# Substitutions in a minibinder designed against D-aminoacyl-tRNA deacylase

The starting design is a 94-residue minibinder that sits against D-aminoacyl-tRNA deacylase through its second helix and its first two strands. All structures and outcomes here are computed rather than measured, so every statement about binding is a prediction.

Target sequence: MKIVIQRVSEASVAIEGEIVGAIQKGLLLLVGFGPEDGQEDVDYAVRKITQMRIFSDAEDKMNLSLLDIKGSILSISQFTLFANTKKGNRPAFTEAAKPEMASQLYEQFNQALSAFCPLERGVFGADMKVSLVNDGPVTIILDTKNR

Starting binder sequence: GAEEEAIIADFKAKMAELAALSEAGELPDNGIQIYLQLMIDLVDKMHALYADEPGEPDVIIERGKQSLKYTNTPDGRNPQFSLKKQPIRVRVRR

This is the structural model for those sequences.
């Protein structure tokens, strides 16, 4: 399971010109699932995202978590995170989970996160226009297979 | 260490090349895929470098403030994605 985590002052997602999700300060997540992902990967990702200290305190040190600042999440499915571009000029997506499995894990992931903070989301498999303003900016990449 | 610094320098060079292509209007339609993969590759290399240590290192990528807009499509194409050249700092927090 791979996640691109971006610290934002605001973010939104639009489908066919209509905003379907929007947040203020918090995290934008781009989330992709591999064929060997399961509940253990989801649990690790939820724990890391909610507990990781990447928000600045009053002394401008990254000592605060998403929960400490009462931030929100915008969750966006991105299967293209499993692209292989190391050989050739065309990415290959053969290492991504099948859509049915990825959709189920995405729902489990979002439901678990929503227990901790307000969560907005896109629609799995839709063409989504994502807009964000980076805060910092701070970007973190999680790979649940590198723990 | 020298190996960590070499990994960071290679990442910065590739990001600068990608930003230069974007500013010249020559960024491929899959430019966001290349951008995301550069960040994934950096993190993978840092995790491999520190594989013998307990815990996962935090790889923090800091760039200047930037508004980003892109279309998330099933085929990974995003012709609206663009980057500007900006200073990049990479911190590895262990």
């Amino acid at each position: 399971m791979k996640i691109v985590i971006q610290r934002v002052s605001e973010a939104s997602v639009a489908i066919e010109g209509e905003i379907v999700g929007a947040i203020q300060k918090g995290l934008l997540l781009l989330v992709g699932f591999g064929p060997e992902d399961g509940q253990e990967d989801v649990d690790y990702a939820v724990r890391k995202i909610t507990q990781m200290r990447i928000f600045s305190d009053a002394e401008d040190k990254m000592n605060l978590s998403l929960l400490d600042i009462k931030g929100s999440i915008l969750s966006i499915s991105q299967f293209t995170l499993f692209a292989n571009t190391k050989k050739g000029n065309r990415p290959a997506f053969t290492e991504a989970a099948k859509p049915e499995m990825a959709s189920q894990l995405y729902e489990q992931f979002n439901q678990a996160l929503s227990a901790f903070c307000p969560l907005e989301r896109g629609v799995f498999g839709a063409d989504m226009k994502v807009s964000l303003v980076n805060d910092g900016p701070v970007t973190i990449i999680l790979d649940t297979k590198n723990r | 260490g020298a190996e960590e610094e070499a990994i960071i320098a290679d990442f910065k060079a590739k990001m600068a090349e990608l930003a230069a292509l974007s500013e010249a209007g020559e960024l491929p339609d899959n430019g966001i895929q290349i951008y995301l993969q550069l960040m994934i590759d950096l993190v993978d290399k840092m995790h491999a470098l520190y594989a013998d240590e307990p815990g996962e290192p935090d790889v923090i990528i800091e760039r200047g403030k930037q508004s980003l807009k892109y279309t998330n499509t099933p085929d990974g194409r995003n012709p609206q994605f663009s980057l500007k050249k900006q200073p990049i700092r990479v911190r590895v927090r262990r």

On the binder's helix, Leu36 rests on target Leu81, while Met39 and Val43 cover target Ile141. In the first strand, Ile61 hydrogen-bonds backbone to backbone with target Thr139, and Asp58 forms a salt bridge with target Lys48. In the second, Leu68, Tyr70 and Asn72 pair with the backbone of target Leu132, Val130 and Met128, respectively. Each mutant is compared with the parent sequence, meaning the best design up to that point.

1. Val59Asn is computed to be strongly unfavorable. Binder Val59, in the first strand, only grazes target Thr139 and Ile140, yet the mutant cannot be placed reliably on the target. Valine is hydrophobic and suits strands, whereas asparagine is polar and a poor strand former, so the substitution may unsettle the segment that pairs with the target.

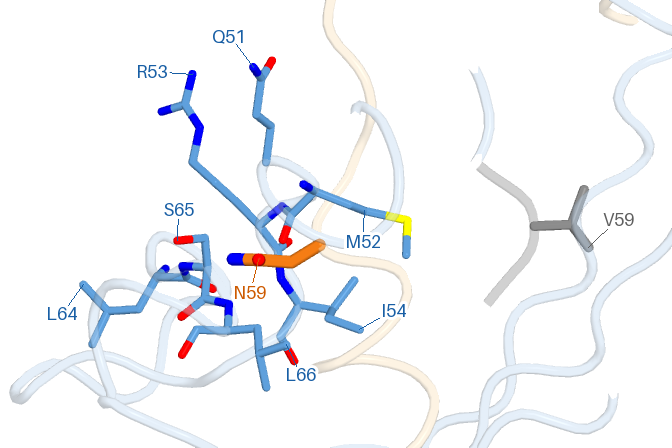
Val59Asn overlaid on the parent pose near target Met52, Arg53 and Ile54, with the old side chain gray, the new one orange and target residues blue. In every panel, a dashed line is a polar contact in that particular model; some don't hold up in repeat predictions, and the text doesn't count them.

2. Gly76Tyr is also computed to be very unfavorable. The binder's loop glycine lies at the edge of the interface, brushing target Thr80, and with tyrosine there the model finds no dependable binding arrangement. The ring may be too bulky, or the loop may need a backbone shape that glycine adopts more easily than other residues.

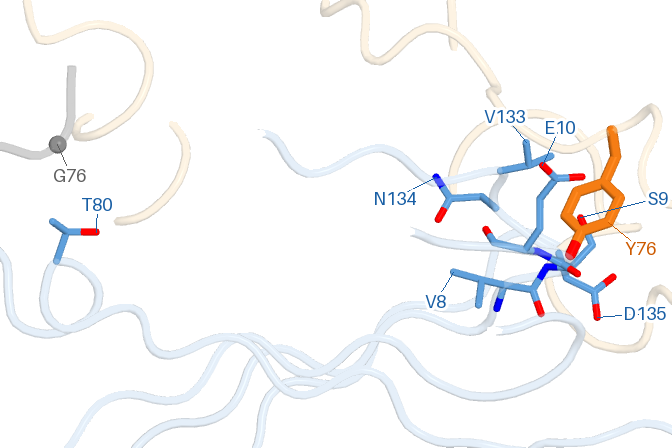
Gly76Tyr overlaid on the parent pose, with target Thr80, Val133 and Asn134.

3. For Gly64Met, the computed effect is heavily unfavorable. Binder Gly64 sits in the loop between the first two strands, in light contact with target Pro137. The mutant's placement is uncertain, leaving no new contacts to interpret. Glycine plausibly lets the chain turn here, in a space that methionine would crowd.

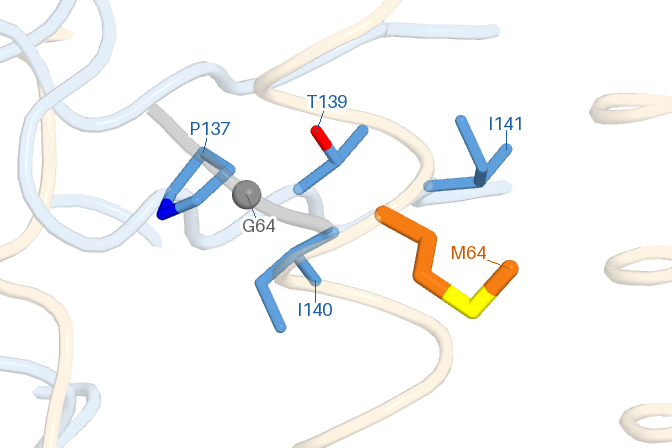
Gly64Met overlaid on the parent pose, with target Pro137, Thr139 and Ile141.

4. Glu62Gln is computed to be neutral. In the binder's first strand, glutamate is only marginally in contact with target Met62 and Pro137, whereas glutamine packs against Pro137. An uncharged amide might be expected to suit these nonpolar neighbors, but it brings no clear gain, and Glu62 is kept.

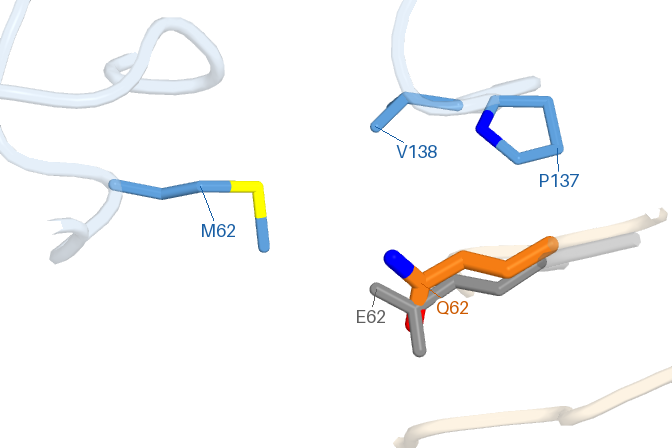
Glu62Gln beside target Met62, Pro137 and Val138.

5. Leu36Glu leaves predicted binding essentially unchanged. Like leucine, glutamate at this binder helix position lies against target Leu81, and it adds a hydrogen bond to target Gln78. That bond may offset the cost of bringing a charge to a hydrophobic contact. The parent sequence retains leucine.

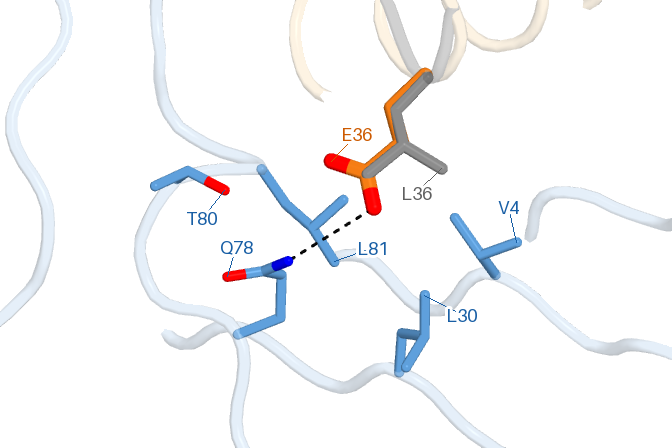
Leu36Glu among target Leu30, Gln78, Thr80 and Leu81.

6. The computed effect of Gln37Val is negligible. Gln37, on the same binder helix, skims target Ala83 and Thr85, and the shorter valine reaches only Ala83. Elsewhere, binder Glu56 gains contact with target Arg147. Position 37 appears too peripheral for this change in polarity to matter, and the substitution is not kept.

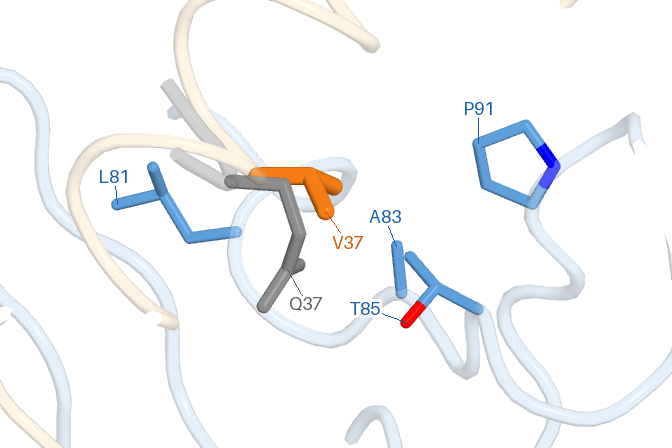
Gln37Val near target Leu81, Ala83 and Thr85.

7. Arg93Leu is computed to be neither favorable nor unfavorable. Arginine in the binder's third strand hydrogen-bonds to the backbone of target Arg53, which leucine cannot do, and leucine makes only a glancing contact with target Met62. Binder Leu36 and Glu56 gain packing on target Gln78 and Arg147, respectively. The lost bond seems either dispensable or compensated, and Arg93 stays.

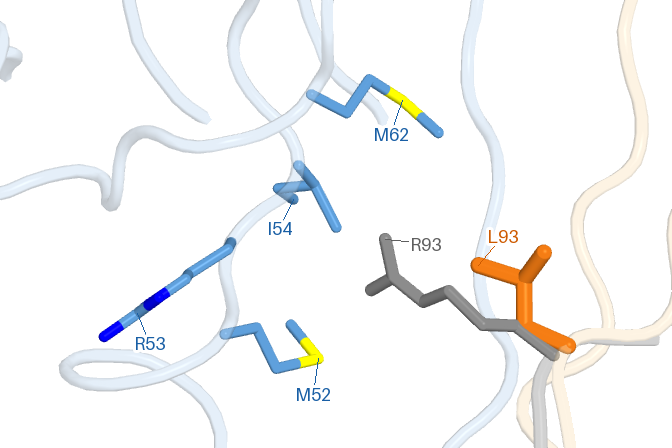
Arg93Leu with target Arg53, Ile54 and Met62.

8. With Arg91Trp, predicted binding again holds level. Arginine, also in the binder's third strand, scarcely reaches target Met62, while tryptophan lies against it. Aromatic rings generally pair well with methionine, but this added contact yields no evident advantage and is not carried forward.

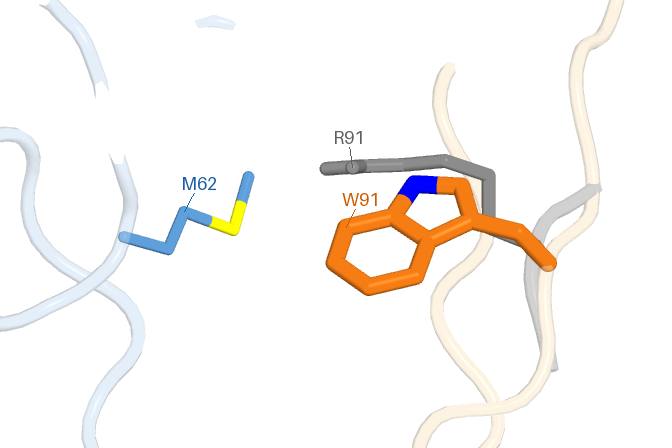
Arg91Trp next to target Met62.

9. Val43Ala is computed to be favorable. Both side chains on the binder's helix contact target Ile141, and with alanine, binder Ile40 also packs against target Leu81. The smaller residue may let the helix settle more snugly, and alanine is a better helix former than the branched valine. This mutant becomes the parent sequence.

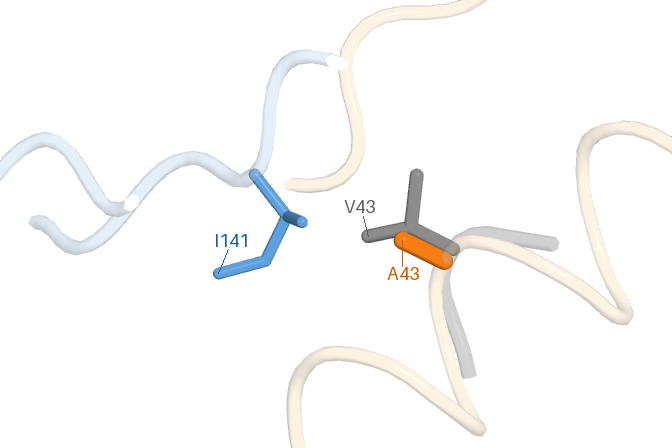
Val43Ala facing target Ile141.

10. Arg63Gln is computed to be favorable relative to the Ala43 parent sequence. Arginine in the binder's first strand has little contact with target Pro137, whereas glutamine packs against it and forms a backbone-to-backbone hydrogen bond with it. Binder Tyr70, Pro74 and Arg91 gain packing on target Leu132, Phe79 and Met62, respectively, although binder His47 loses a hydrogen bond to target Asn146. Because the new bond at position 63 uses the main chain, the shorter, neutral side chain probably helps by letting the strand lie closer. The parent sequence now carries Val43Ala/Arg63Gln.

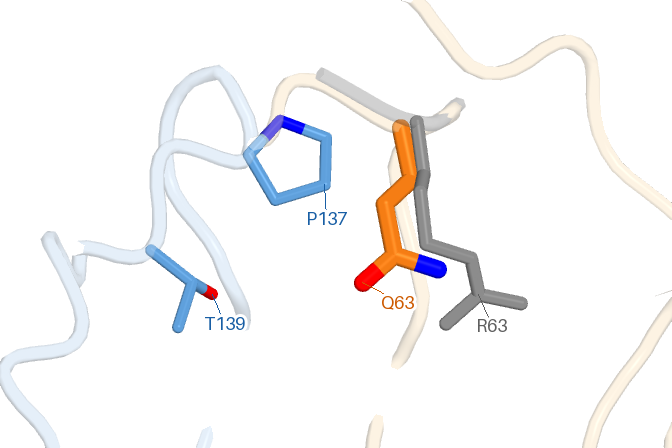
Arg63Gln alongside target Pro137 and Thr139.

11. Met39Arg is computed to be sharply unfavorable. Methionine extends from the binder's helix onto target Thr139 and Ile141, and with arginine no trustworthy complex emerges. Both side chains are long and flexible, so the likely problem is burying a positive charge against a largely nonpolar patch.

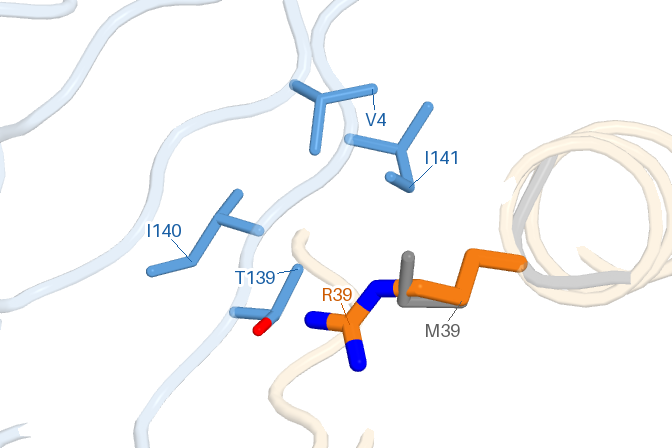
Met39Arg overlaid on the parent pose, with target Val4, Thr139, Ile140 and Ile141.

12. Lys65Arg makes no appreciable difference to predicted binding. The binder's loop lysine lightly contacts target Val133, Asn134 and Pro137, and arginine stays within reach of the latter two. Binder Leu36 gains packing on target Gln78 and Leu81, while binder Arg91 loses it on target Met62. Either basic residue seems acceptable at this loosely engaged position, and lysine remains.

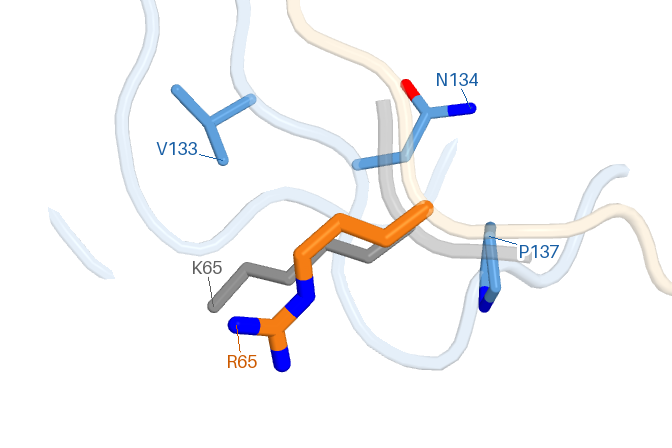
Lys65Arg near target Val133, Asn134 and Pro137.

13. Lys69Glu is computed to be neutral despite reversing a charge. Lysine in the binder's second strand rests on target Ser131. Glutamate hydrogen-bonds to that serine and lies against target Lys129, forming a salt bridge, while binder Leu36 and Arg91 change as in the preceding mutant. Such polar pairings may do little more than replace interactions with water. The substitution is not adopted.

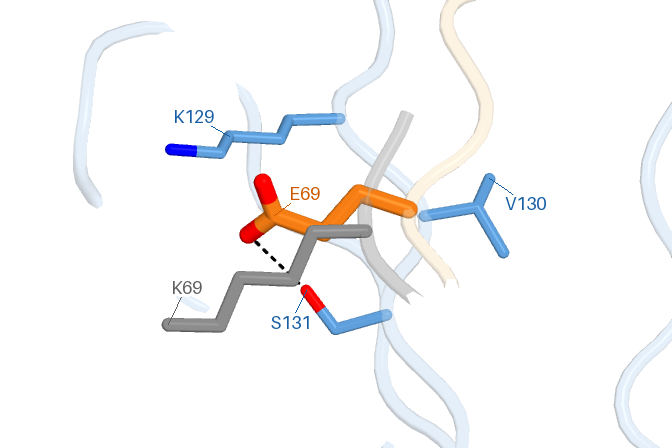
Lys69Glu opposite target Lys129, Val130 and Ser131.

14. Ser67Pro is computed to be strongly favorable. Serine, in the loop before the binder's second strand, brushes target Leu132 and Val133. Proline makes similarly light contact with target Val133, Asn134 and Gly136, but the binder as a whole shifts. Its Gln66 exchanges a backbone bond with target Asn134 for one with Gly136, and Leu68, Tyr70 and Asn72 now pair with target Asn134, Leu132 and Val130, two residues along from their starting partners. On the binder's helix, Asp44 gains a salt bridge with target Lys2, His47 regains its hydrogen bond to target Asn146, and Ile40 trades target Leu81 for Val4, while Leu36 leaves target Leu30. Proline restricts the backbone and lacks an amide hydrogen, so it probably acts by steering the loop toward this new strand alignment. It joins the parent sequence.

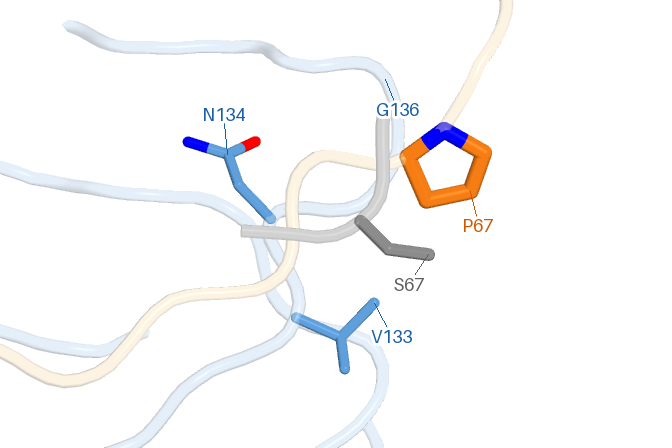
Ser67Pro with the old binder overlaid on the new pose, beside target Val133, Asn134 and Gly136.

15. Against this parent sequence, Gly76Ala is computed to be unfavorable. Neither residue at this binder loop position holds a lasting contact with the target. Nearby binder Pro74, however, loses its packing on target Asp127 and Met128, while binder Gln37 gains contact with target Thr85. Since both alanine and tyrosine fare worse than glycine, a backbone requirement is a likelier explanation than bulk alone. Gly76 is retained.

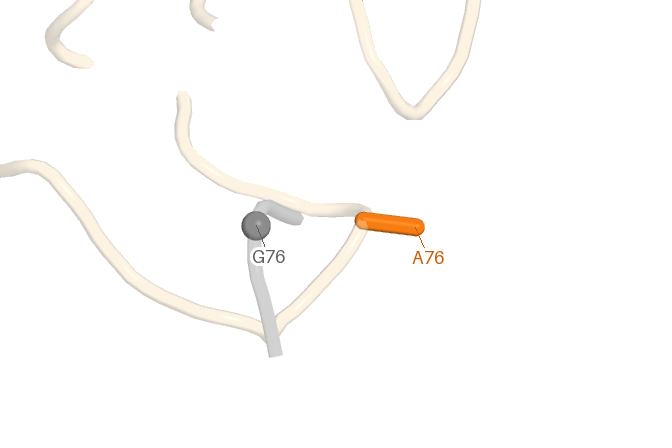
Gly76Ala with the old binder overlaid on the new pose and no target residue near enough to be drawn.

The best design overall is Val43Ala/Arg63Gln/Ser67Pro. Its predicted binding is far better than that of the starting design, and its interface is modeled with confidence.

Final binder sequence: GAEEEAIIADFKAKMAELAALSEAGELPDNGIQIYLQLMIDLADKMHALYADEPGEPDVIIEQGKQPLKYTNTPDGRNPQFSLKKQPIRVRVRR

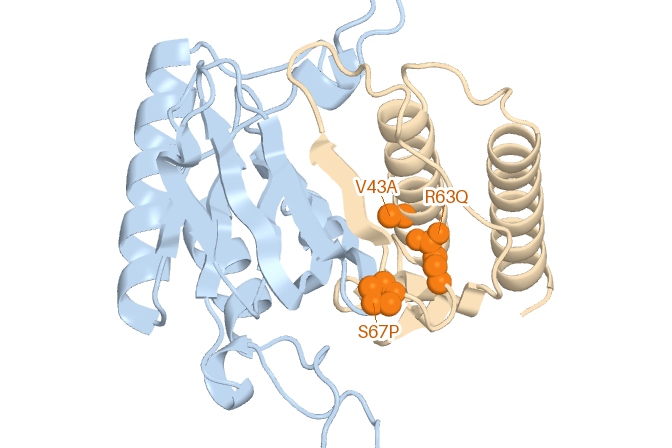
The whole final complex, with the target pale blue, the binder pale orange and the side chains that differ from the start shown as orange spheres.

For this target, the predictions favor a binder that combines backbone pairing with a close-fitting nonpolar helix face. Binder Ile61 and Gln63 pair with target Thr139 and Pro137, and binder Gln66, Leu68, Tyr70 and Asn72 pair along target Val130 to Gly136. Glutamine is preferred over arginine at binder position 63, and proline over serine at 67. On the helix, hydrophobic Met39 and Ile40 and a small Ala43 cover target Ile141, with Ile40 also reaching Val4 and Phe82. Binder Ile60 adds nonpolar contact with target Met62 and Ile140. Acidic binder Asp44 and Asp58 meet target Lys2 and Lys48, although their contributions are not tested individually.

The predictions argue against a positive charge at binder position 39, asparagine in place of Val59, and replacing the loop glycines at 64 and 76. Extra side-chain contacts at binder positions 36, 62, 69 and 91 bring no clear computed benefit in the mutants examined, whereas the favorable substitutions all appear to improve how the binder's backbone sits against the target.